# A minibinder along a strand of ribosomal-protein-alanine acetyltransferase

The target was a ribosomal-protein-alanine acetyltransferase from Stappiaceae, and the binder was a 78-residue miniprotein.

Target sequence: MSYVEISFADEAEKASTSRAIEDRLLQSLAKENKQANNDEFILKATDENGHLLGGLRASTSYHWLLIKTLWVDDAVRGGGLGSRLVELAELEAKRLGCHGAWLDTSNETARKFYQGLGYQDFGVLGNRPDQALPDHRRWFMKKDL

Starting binder sequence: MRERSIEVLVPLDEDGNPDGSYLLVRVDEDGNVHVTFLLGRGDEKESRTVVLPEEEYERAKEEIRRLFVEAARAYRRR

Folding the sequences together gives this model.
Amino acid sequence: MSYVEISFADEAEKASTSRAIEDRLLQSLAKENKQANNDEFILKATDENGHLLGGLRASTSYHWLLIKTLWVDDAVRGGGLGSRLVELAELEAKRLGCHGAWLDTSNETARKFYQGLGYQDFGVLGNRPDQALPDHRRWFMKKDL
Amino acid sequence: MRERSIEVLVPLDEDGNPDGSYLLVRVDEDGNVHVTFLLGRGDEKESRTVVLPEEEYERAKEEIRRLFVEAARAYRRR
């Protein structure tokens, strides 16, 4: 066998192929970077009756927190829960050895919210004037922890 | 790889808004449960943490939550 075969994964094997590739990459990265911290966590906020009020999904990699999802119920928006969830995630990330946090958003209100928490843009994806949705932006933001 | 869950209990005031106090529950790497009462508002919150085995936490969980809610309400009336 002297040749390499390259093909697209079909639907039946996409999930298993994706896991195998990710596992191999994670093994390789761990070998190269013994101090890398890899964790995933979710903050789940409920009221005293068990009703979900908000949540934050996050992961850590190479000493950086990635904030994946932040959601706060409209009924309690503006009450500080969103900023508290971010602060708690940042504290957990520091406990895990992170020195920075990052995220991306296409929502300008979310961008302003994170700016108020000390996050700053480090990149922007935008469309050209001759492309669809020429006012659409995606901001990439970071904060030193 | 499995996402860890960190529980946050948020009492609401009479208007349905978060009242500023939070109960935080985190399980550490050894299976011990860190229960933190964050009571009060703003930067003047009082913070106390108790660490107990998960089995003891599960037995006391509802009492812990009840005591926290009572403490948070007492702080709100101050």
């Amino acid at each position: 066998m002297s040749y390499v075969e390259i093909s697209f994964a079909d639907e039946a094997e996409k999930a298993s192929t994706s896991r195998a590739i990710e596992d191999r990459l994670l093994q390789s990265l761990a070998k190269e970077n013994k101090q890398a911290n890899n964790d995933e966590f979710i903050l789940k906020a409920t009221d005293e009756n068990g009703h979900l009020l908000g949540g934050l999904r996050a992961s850590t990699s190479y000493h950086w927190l990635l904030i994946k999802t932040l959601w706060v119920d409209d009924a309690v928006r503006g009450g500080g829960l969103g900023s508290r969830l971010v602060e708690l995630a940042e504290l957990e990330a520091k406990r895990l050895g992170c020195h920075g946090a990052w995220l991306d958003t296409s929502n300008e209100t979310a961008r302003k919210f994170y700016q108020g928490l000390g996050y700053q843009d480090f990149g922007v994806l935008g469309n050209r004037p001759d492309q669809a949705l020429p006012d659409h932006r995606r901001w990439f933001m970071k904060k030193d922890l | 790889m499995r996402e860890r869950s960190i529980e946050v209990l948020v009492p609401l005031d009479e208007d349905g808004n978060p009242d500023g106090s939070y109960l935080l529950v985190r399980v550490d790497e050894d299976g011990n449960v860190h229960v933190t009462f964050l009571l009060g508002r703003g930067d003047e919150k009082e913070s106390r943490t108790v660490v107990l085995p998960e089995e003891e936490y599960e037995r006391a969980k509802e009492e812990i939550r009840r005591l926290f809610v009572e403490a948070a309400r007492a702080y709100r009336r101050r």

Every structure and binding effect described here was computed, and none should be taken as an experimental measurement.

The starting design laid its first strand alongside a strand of the target, with binder Arg4, Ile6, Val8 and Val10 making backbone hydrogen bonds along the target's Glu40 to Thr46. Binder Arg4 also formed salt bridges with target Asp39 and Glu92. Beyond that strand, the binder's Leu9, Leu12 and Pro18 met the target loops carrying Asp47, Glu48 and Val76. On its second strand, Tyr22, Leu24 and Arg26 faced a target helix at Arg84, Leu88 and Arg95, respectively.

Each variant carried substitutions in the binder and was compared with its parent, the best design up to that point.

## Variant 1: L9F and R26N

The predicted effect of L9F with R26N on binding was negative. Phe9 lay against target Asp47 and Glu48, much as the leucine had. Asn26 gave up the arginine's contact with target Arg95 and hydrogen-bonded to Glu92 instead. Removing a like-charge pairing and adding a hydrogen bond looks attractive on paper, so either the lost packing mattered more or the aromatic ring fitted less well. The starting design remained the parent.

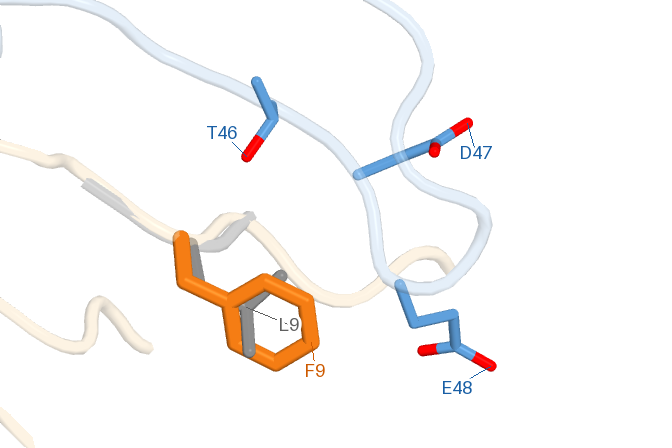
L9F beside target Thr46, Asp47 and Glu48, with the old side chain in gray, the new one in orange and the target's residues in blue. Dashes in these pictures mark polar contacts in a single prediction; the text follows the consensus of the predictions, so the two can differ.

## Variant 2: L9N

According to the prediction, L9N made the binder much worse at holding the target. Leu9 had rested against target Asp47 and Glu48, but with asparagine the binder could not be placed with any confidence. Although those neighbors are acidic, the position may need a sizable nonpolar group to cover their backbone and side-chain carbons. The substitution was dropped.

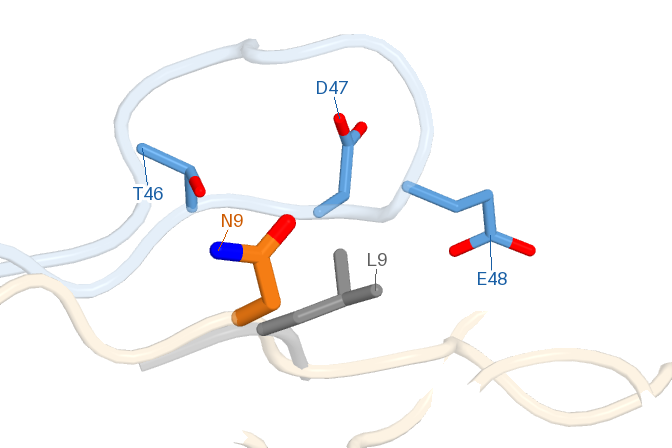
L9N with target Thr46, Asp47 and Glu48.

## Variant 3: V8A and L24F

Predicted affinity following V8A and L24F turned out far lower, and no reliable pose emerged. In the parent, both binder residues touched target Leu88, while Val8 also contacted Lys44 and Ala45 from the middle of the paired strand. Alanine would leave a gap and is a poorer strand former, whereas phenylalanine could crowd the same patch. Either might have been responsible, and neither was kept.

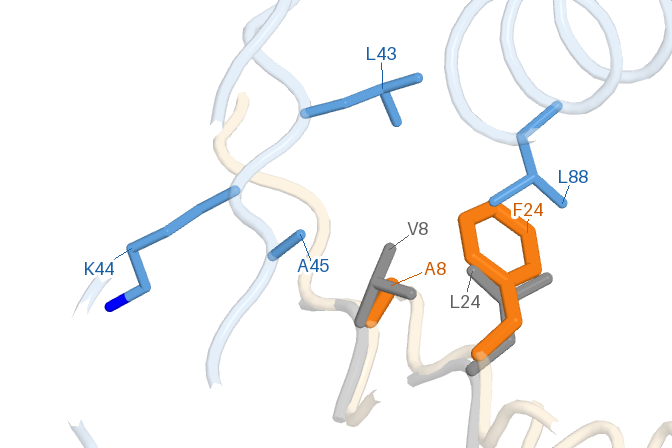
V8A and L24F with target Leu43, Lys44, Ala45 and Leu88.

## Variant 4: L12Q

Taken on its own, L12Q appeared to disfavor binding in the model. Leu12, in the binder's loop, had leaned on target Asp47, whereas glutamine only brushed Asp47, Glu48, Leu53 and Val76. Binder Glu3 picked up a contact with target Phe41, but the parent stayed ahead. The neutral amide probably gave up snug packing without finding a polar partner in return.

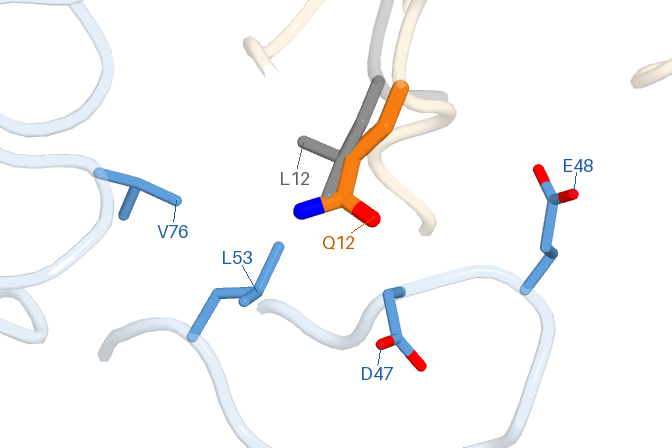
L12Q among target Asp47, Glu48, Leu53 and Val76.

## Variant 5: G20E

The takeaway for G20E was that predicted binding improved. Gly20 had made no steady contact, and the glutamate merely grazed target Arg84. The clearer gains came elsewhere in the binder's loop: Leu12 reached target Leu53, Pro18 met Gly79, and Asp19 formed a hydrogen bond with Arg84 involving the backbone. Replacing a flexible glycine may have settled the loop, perhaps helped by an acidic group near the arginine. This variant became the parent.

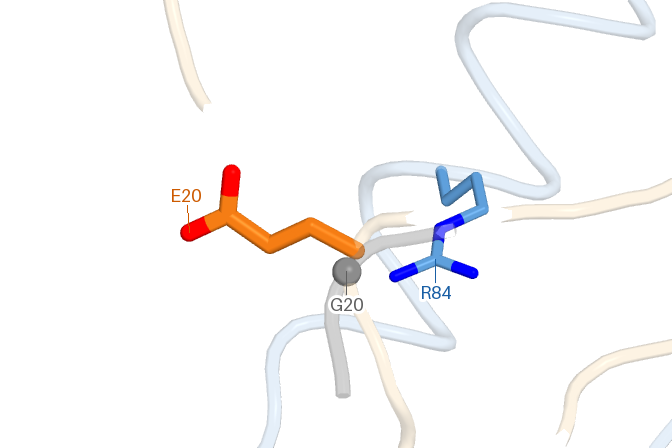
G20E next to target Arg84.

## Variant 6: L9A and E20D

L9A with E20D came out as affinity-reducing in the prediction. Ala9 lost the leucine's hold on target Asp47 and Glu48 and only skimmed Thr46, while Asp20 stayed as loosely associated with Arg84 as the glutamate had been. Binder Glu7 gained a hydrogen bond to target Thr46, but Val10 came away from target Leu53, and Arg26 from target Arg95. The truncated leucine was the likelier culprit, though it was not isolated. The pair was discarded.

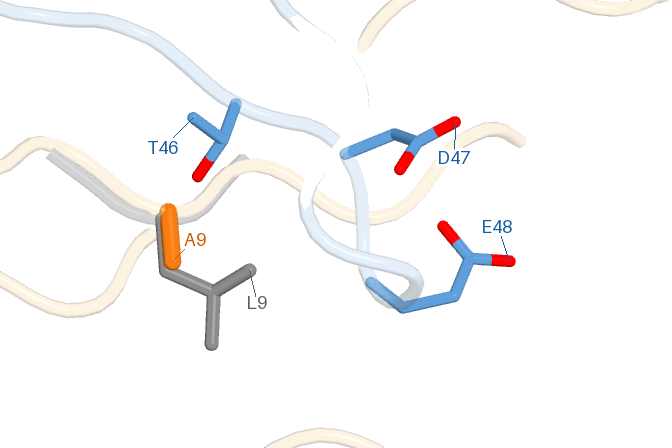
L9A with target Thr46, Asp47 and Glu48.

## Variant 7: R2E and E20D

The computed effect of R2E with E20D was roughly neutral. Binder Arg2 had only glancing contact with target Asp39 and Glu40, and Glu2 likewise just brushed Glu40, which may be why reversing the charge mattered little. Asp20 again grazed target Arg84. Its tolerance here pointed further toward L9A as the liability in the previous variant. The parent was retained.

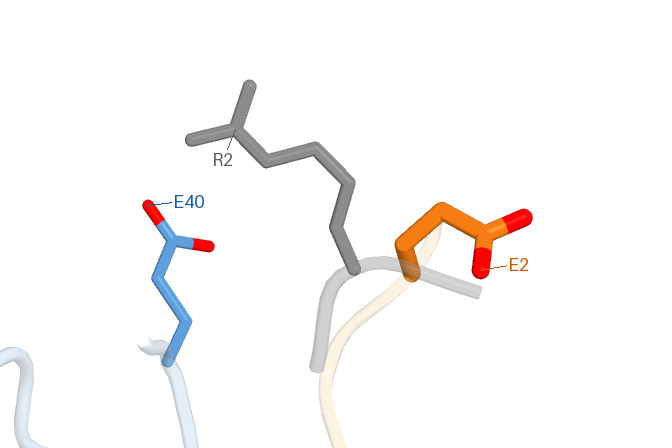
R2E near target Glu40.

## Variant 8: P18S

The model judged that P18S left the binder far less able to hold the target. Pro18 had sat against target Val76 and Gly79, while serine kept only a faint touch on Gly79. Proline offers both a nonpolar ring and a constrained backbone, and losing both plausibly explains such a large cost from one loop residue. The proline stayed.

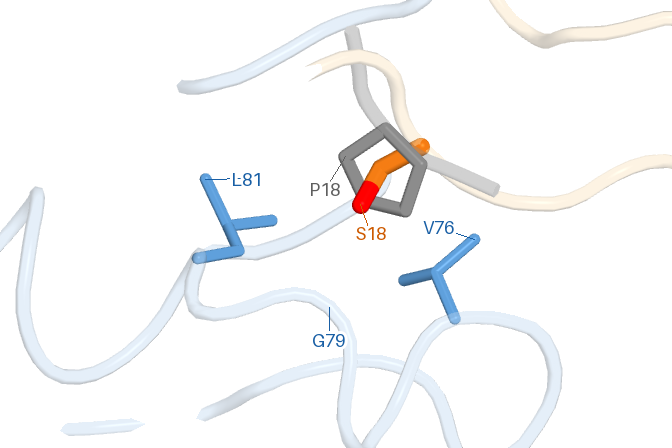
P18S with target Val76, Gly79 and Leu81.

## Variant 9: R26L

Affinity after R26L was predicted to be much lower. Binder Arg26 had lain against target Arg95 despite their shared charge. Leucine lost that contact and scarcely reached Glu92, and binder Leu12 also slipped off target Leu53. Arginines can stack against one another, and the nearby Glu92 may have offset the repulsion. As with asparagine earlier, the shorter side chain failed to preserve the Arg95 contact, and it was rejected.

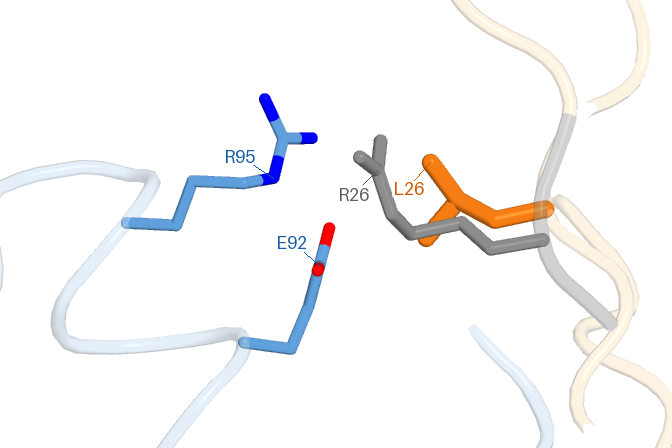
R26L facing target Glu92 and Arg95.

## Variant 10: R73H

By itself, R73H appeared about binding-neutral in the prediction. In the parent, Arg73 on the binder's helix formed a salt bridge with target Glu48, which histidine hardly touched. The ion pair seemed to contribute little, as is common where water competes for both partners. The parent kept its arginine.

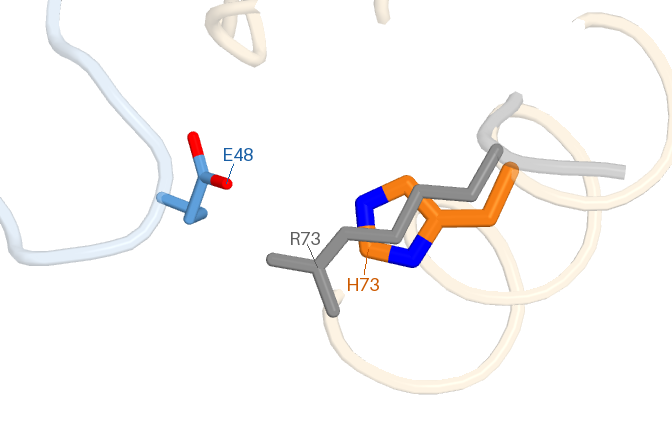
R73H near target Glu48.

## Variant 11: S5V and P11T

For S5V with P11T, the upshot was better predicted binding. Binder Ser5 had only skimmed target Ile42 and Lys44, whereas valine settled against Lys44. Thr11 similarly turned the proline's marginal approach to target Glu48 into real contact, although binder Leu9 lost touch with Glu48 and Val10 with target Leu53. Both new residues are beta-branched and suit an extended backbone, so they may have supported the paired strand. Their shares could not be separated, and both went into the new parent.

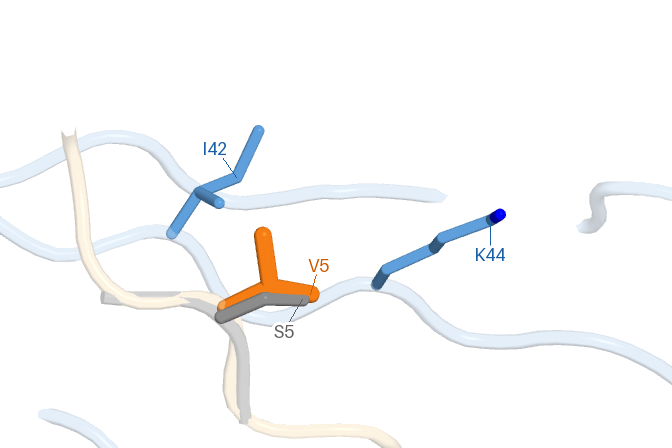
S5V beside target Ile42 and Lys44.

## Variant 12: R4L and G16P

The prediction marked R4L with G16P as strongly affinity-reducing, with no trustworthy pose for the complex. Binder Arg4 had combined strand pairing, contact with target Phe41, and salt bridges to Asp39 and Glu92. Leucine cannot offer those acids a polar partner. Gly16 had only brushed target Ala75 and Val76, but proline there could have distorted the binder's loop. The cause remained ambiguous, and both were dropped.

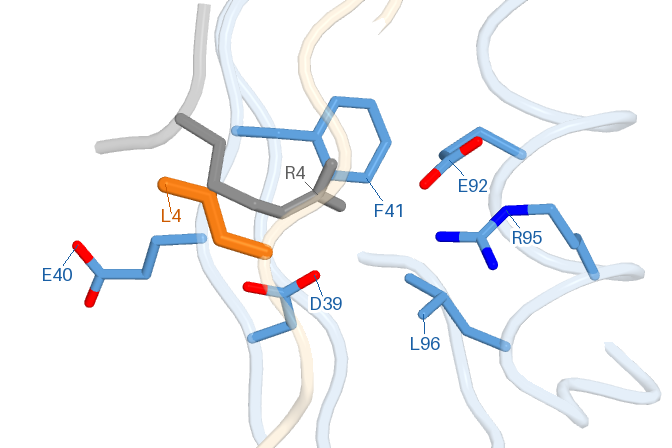
R4L, with the variant laid onto the earlier design's pose, among target Asp39, Glu40, Phe41, Glu92, Arg95 and Leu96.

## Variant 13: E3Y and D19Y

E3Y with D19Y had a strongly negative effect on predicted binding. Binder Glu3 had lain near target Glu40 and formed a salt bridge with Arg57. Tyr3 made only light contacts with Glu40, Phe41, Glu92 and Arg95, suggesting a shifted pose, while Tyr19 lost the aspartate's slight contact with target Arg84. The binder's Thr11, Pro18 and Tyr22 also parted from target Glu48, Val76 and Leu88, respectively. This broad loosening could not be assigned to either tyrosine, and the parent stood.

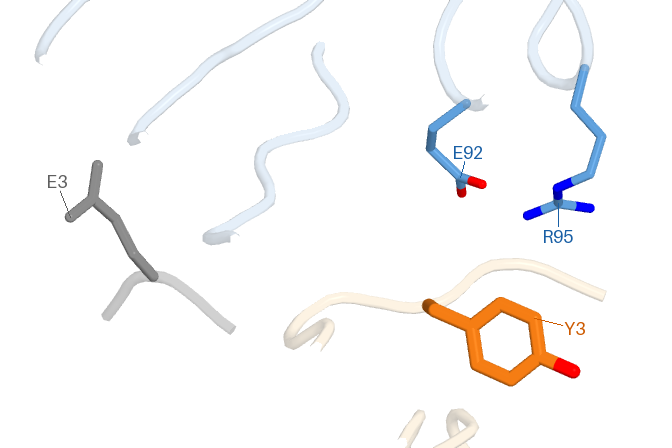
E3Y, with the old binder laid onto the new pose, near target Glu92 and Arg95.

## Variant 14: R4Y and Y22M

According to the model, R4Y with Y22M made the binder better at holding the target. Tyr4 kept the backbone bonds to target Glu40 and Ile42 and the contact with Phe41. It gave up the salt bridges, but lay against Glu92, hydrogen-bonded to it, and removed a positive charge near Arg95. Met22 touched target Arg84 and Leu88, as the tyrosine had.

Elsewhere, binder Arg2 extended the backbone pairing at target Glu40, Val8 regained Lys44, and Leu9 regained Glu48. Binder Glu3 lost its bridge to target Arg57, Val5 left Lys44, and Ile6 left Phe41. Tyrosine's combination of ring and hydroxyl, which leucine lacks, offers a plausible explanation, but Met22 may have contributed too. Both were carried forward.

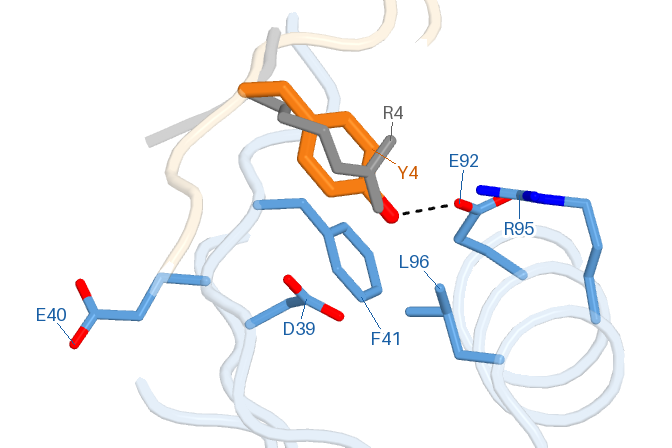
R4Y among target Asp39, Glu40, Phe41, Glu92, Arg95 and Leu96.

## Variant 15: V10I and L12N

Computed affinity following V10I and L12N was lower. Ile10 retained the valine's contacts with target Thr46 and Leu53, reached Leu81, and added a backbone bond to Glu48. Asn12, however, abandoned target Asp47 and Leu53 and only grazed Glu48. Binder Leu9 and Arg73 both lost target Glu48, and Pro18 lost Gly79. The resemblance to L12Q cast suspicion on the asparagine, though isoleucine was never tested alone. Neither was adopted.

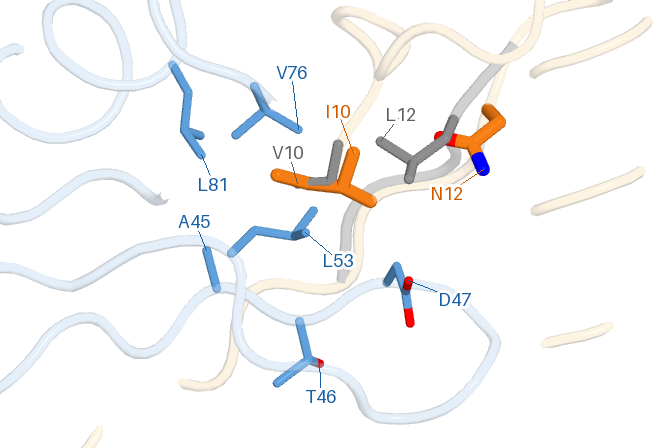
V10I and L12N with target Ala45, Thr46, Asp47, Leu53, Val76 and Leu81.

## Variant 16: E7D and L12R

Taken together, E7D and L12R appeared binding-neutral in the model. Binder residue 7 only brushed target Lys44, whichever acid it carried. Arg12 preserved the leucine's contacts with target Asp47 and Leu53, adding a salt bridge to Asp47 and a hydrogen bond with Glu48 involving the backbone. Its long aliphatic stem probably stood in for leucine where the amides had not. The extra polar bonds brought no clear net gain, so the parent was unchanged.

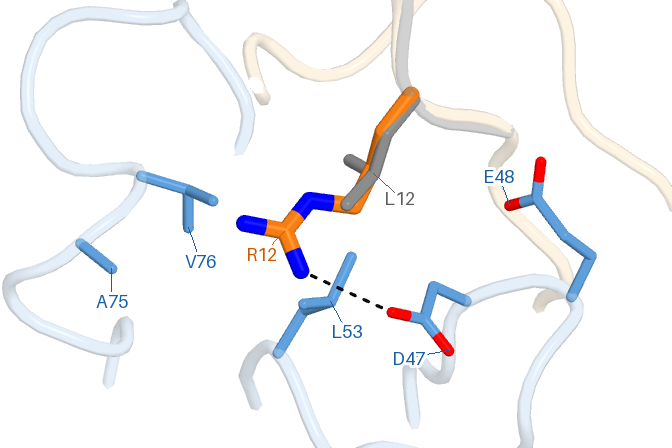
L12R among target Asp47, Glu48, Leu53, Ala75 and Val76.

## The final design

The best design was variant 14, which differed from the start by R4Y, S5V, P11T, G20E and Y22M. Its predicted binding was far better than the starting design's, and its interface was modelled with confidence.

Final binder sequence: MREYVIEVLVTLDEDGNPDESMLLVRVDEDGNVHVTFLLGRGDEKESRTVVLPEEEYERAKEEIRRLFVEAARAYRRR

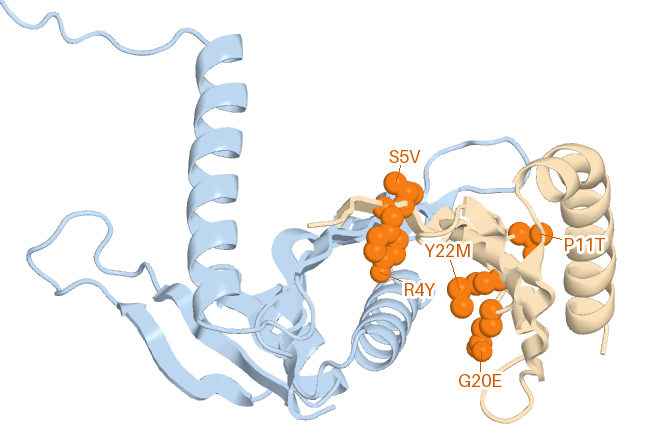
The whole final complex, with the target in pale blue, the binder in pale orange and the side chains that differ from the start as orange spheres.

## What this target wants from a binder

The predictions favor a binder strand paired along target Glu40 to Thr46, through binder positions 2, 4, 6, 8 and 10. Beta-branched residues suited this stretch, including valine at 5 and threonine at 11, introduced together. At position 4, tyrosine met target Phe41 and Glu92 and was favored alongside methionine at 22. That methionine, with binder Val8 and Leu24, covered target Leu88.

Beyond the strand pairing, the predictions favor leucine at binder position 9 against target Asp47 and Glu48, and leucine or possibly arginine at 12 against Asp47 and Leu53. They also favor proline at 18 on target Val76 and Gly79, an acidic residue at 20 near Arg84, and arginine at 26 against Arg95.

The clearest things to avoid are amides at binder positions 9 and 12, serine at 18 and leucine at 26. The pairs V8A with L24F, R4L with G16P, and E3Y with D19Y were also strongly disfavored. Charge alone was a poor guide: several salt bridges appeared dispensable, while predicted losses often accompanied the removal of close side-chain packing.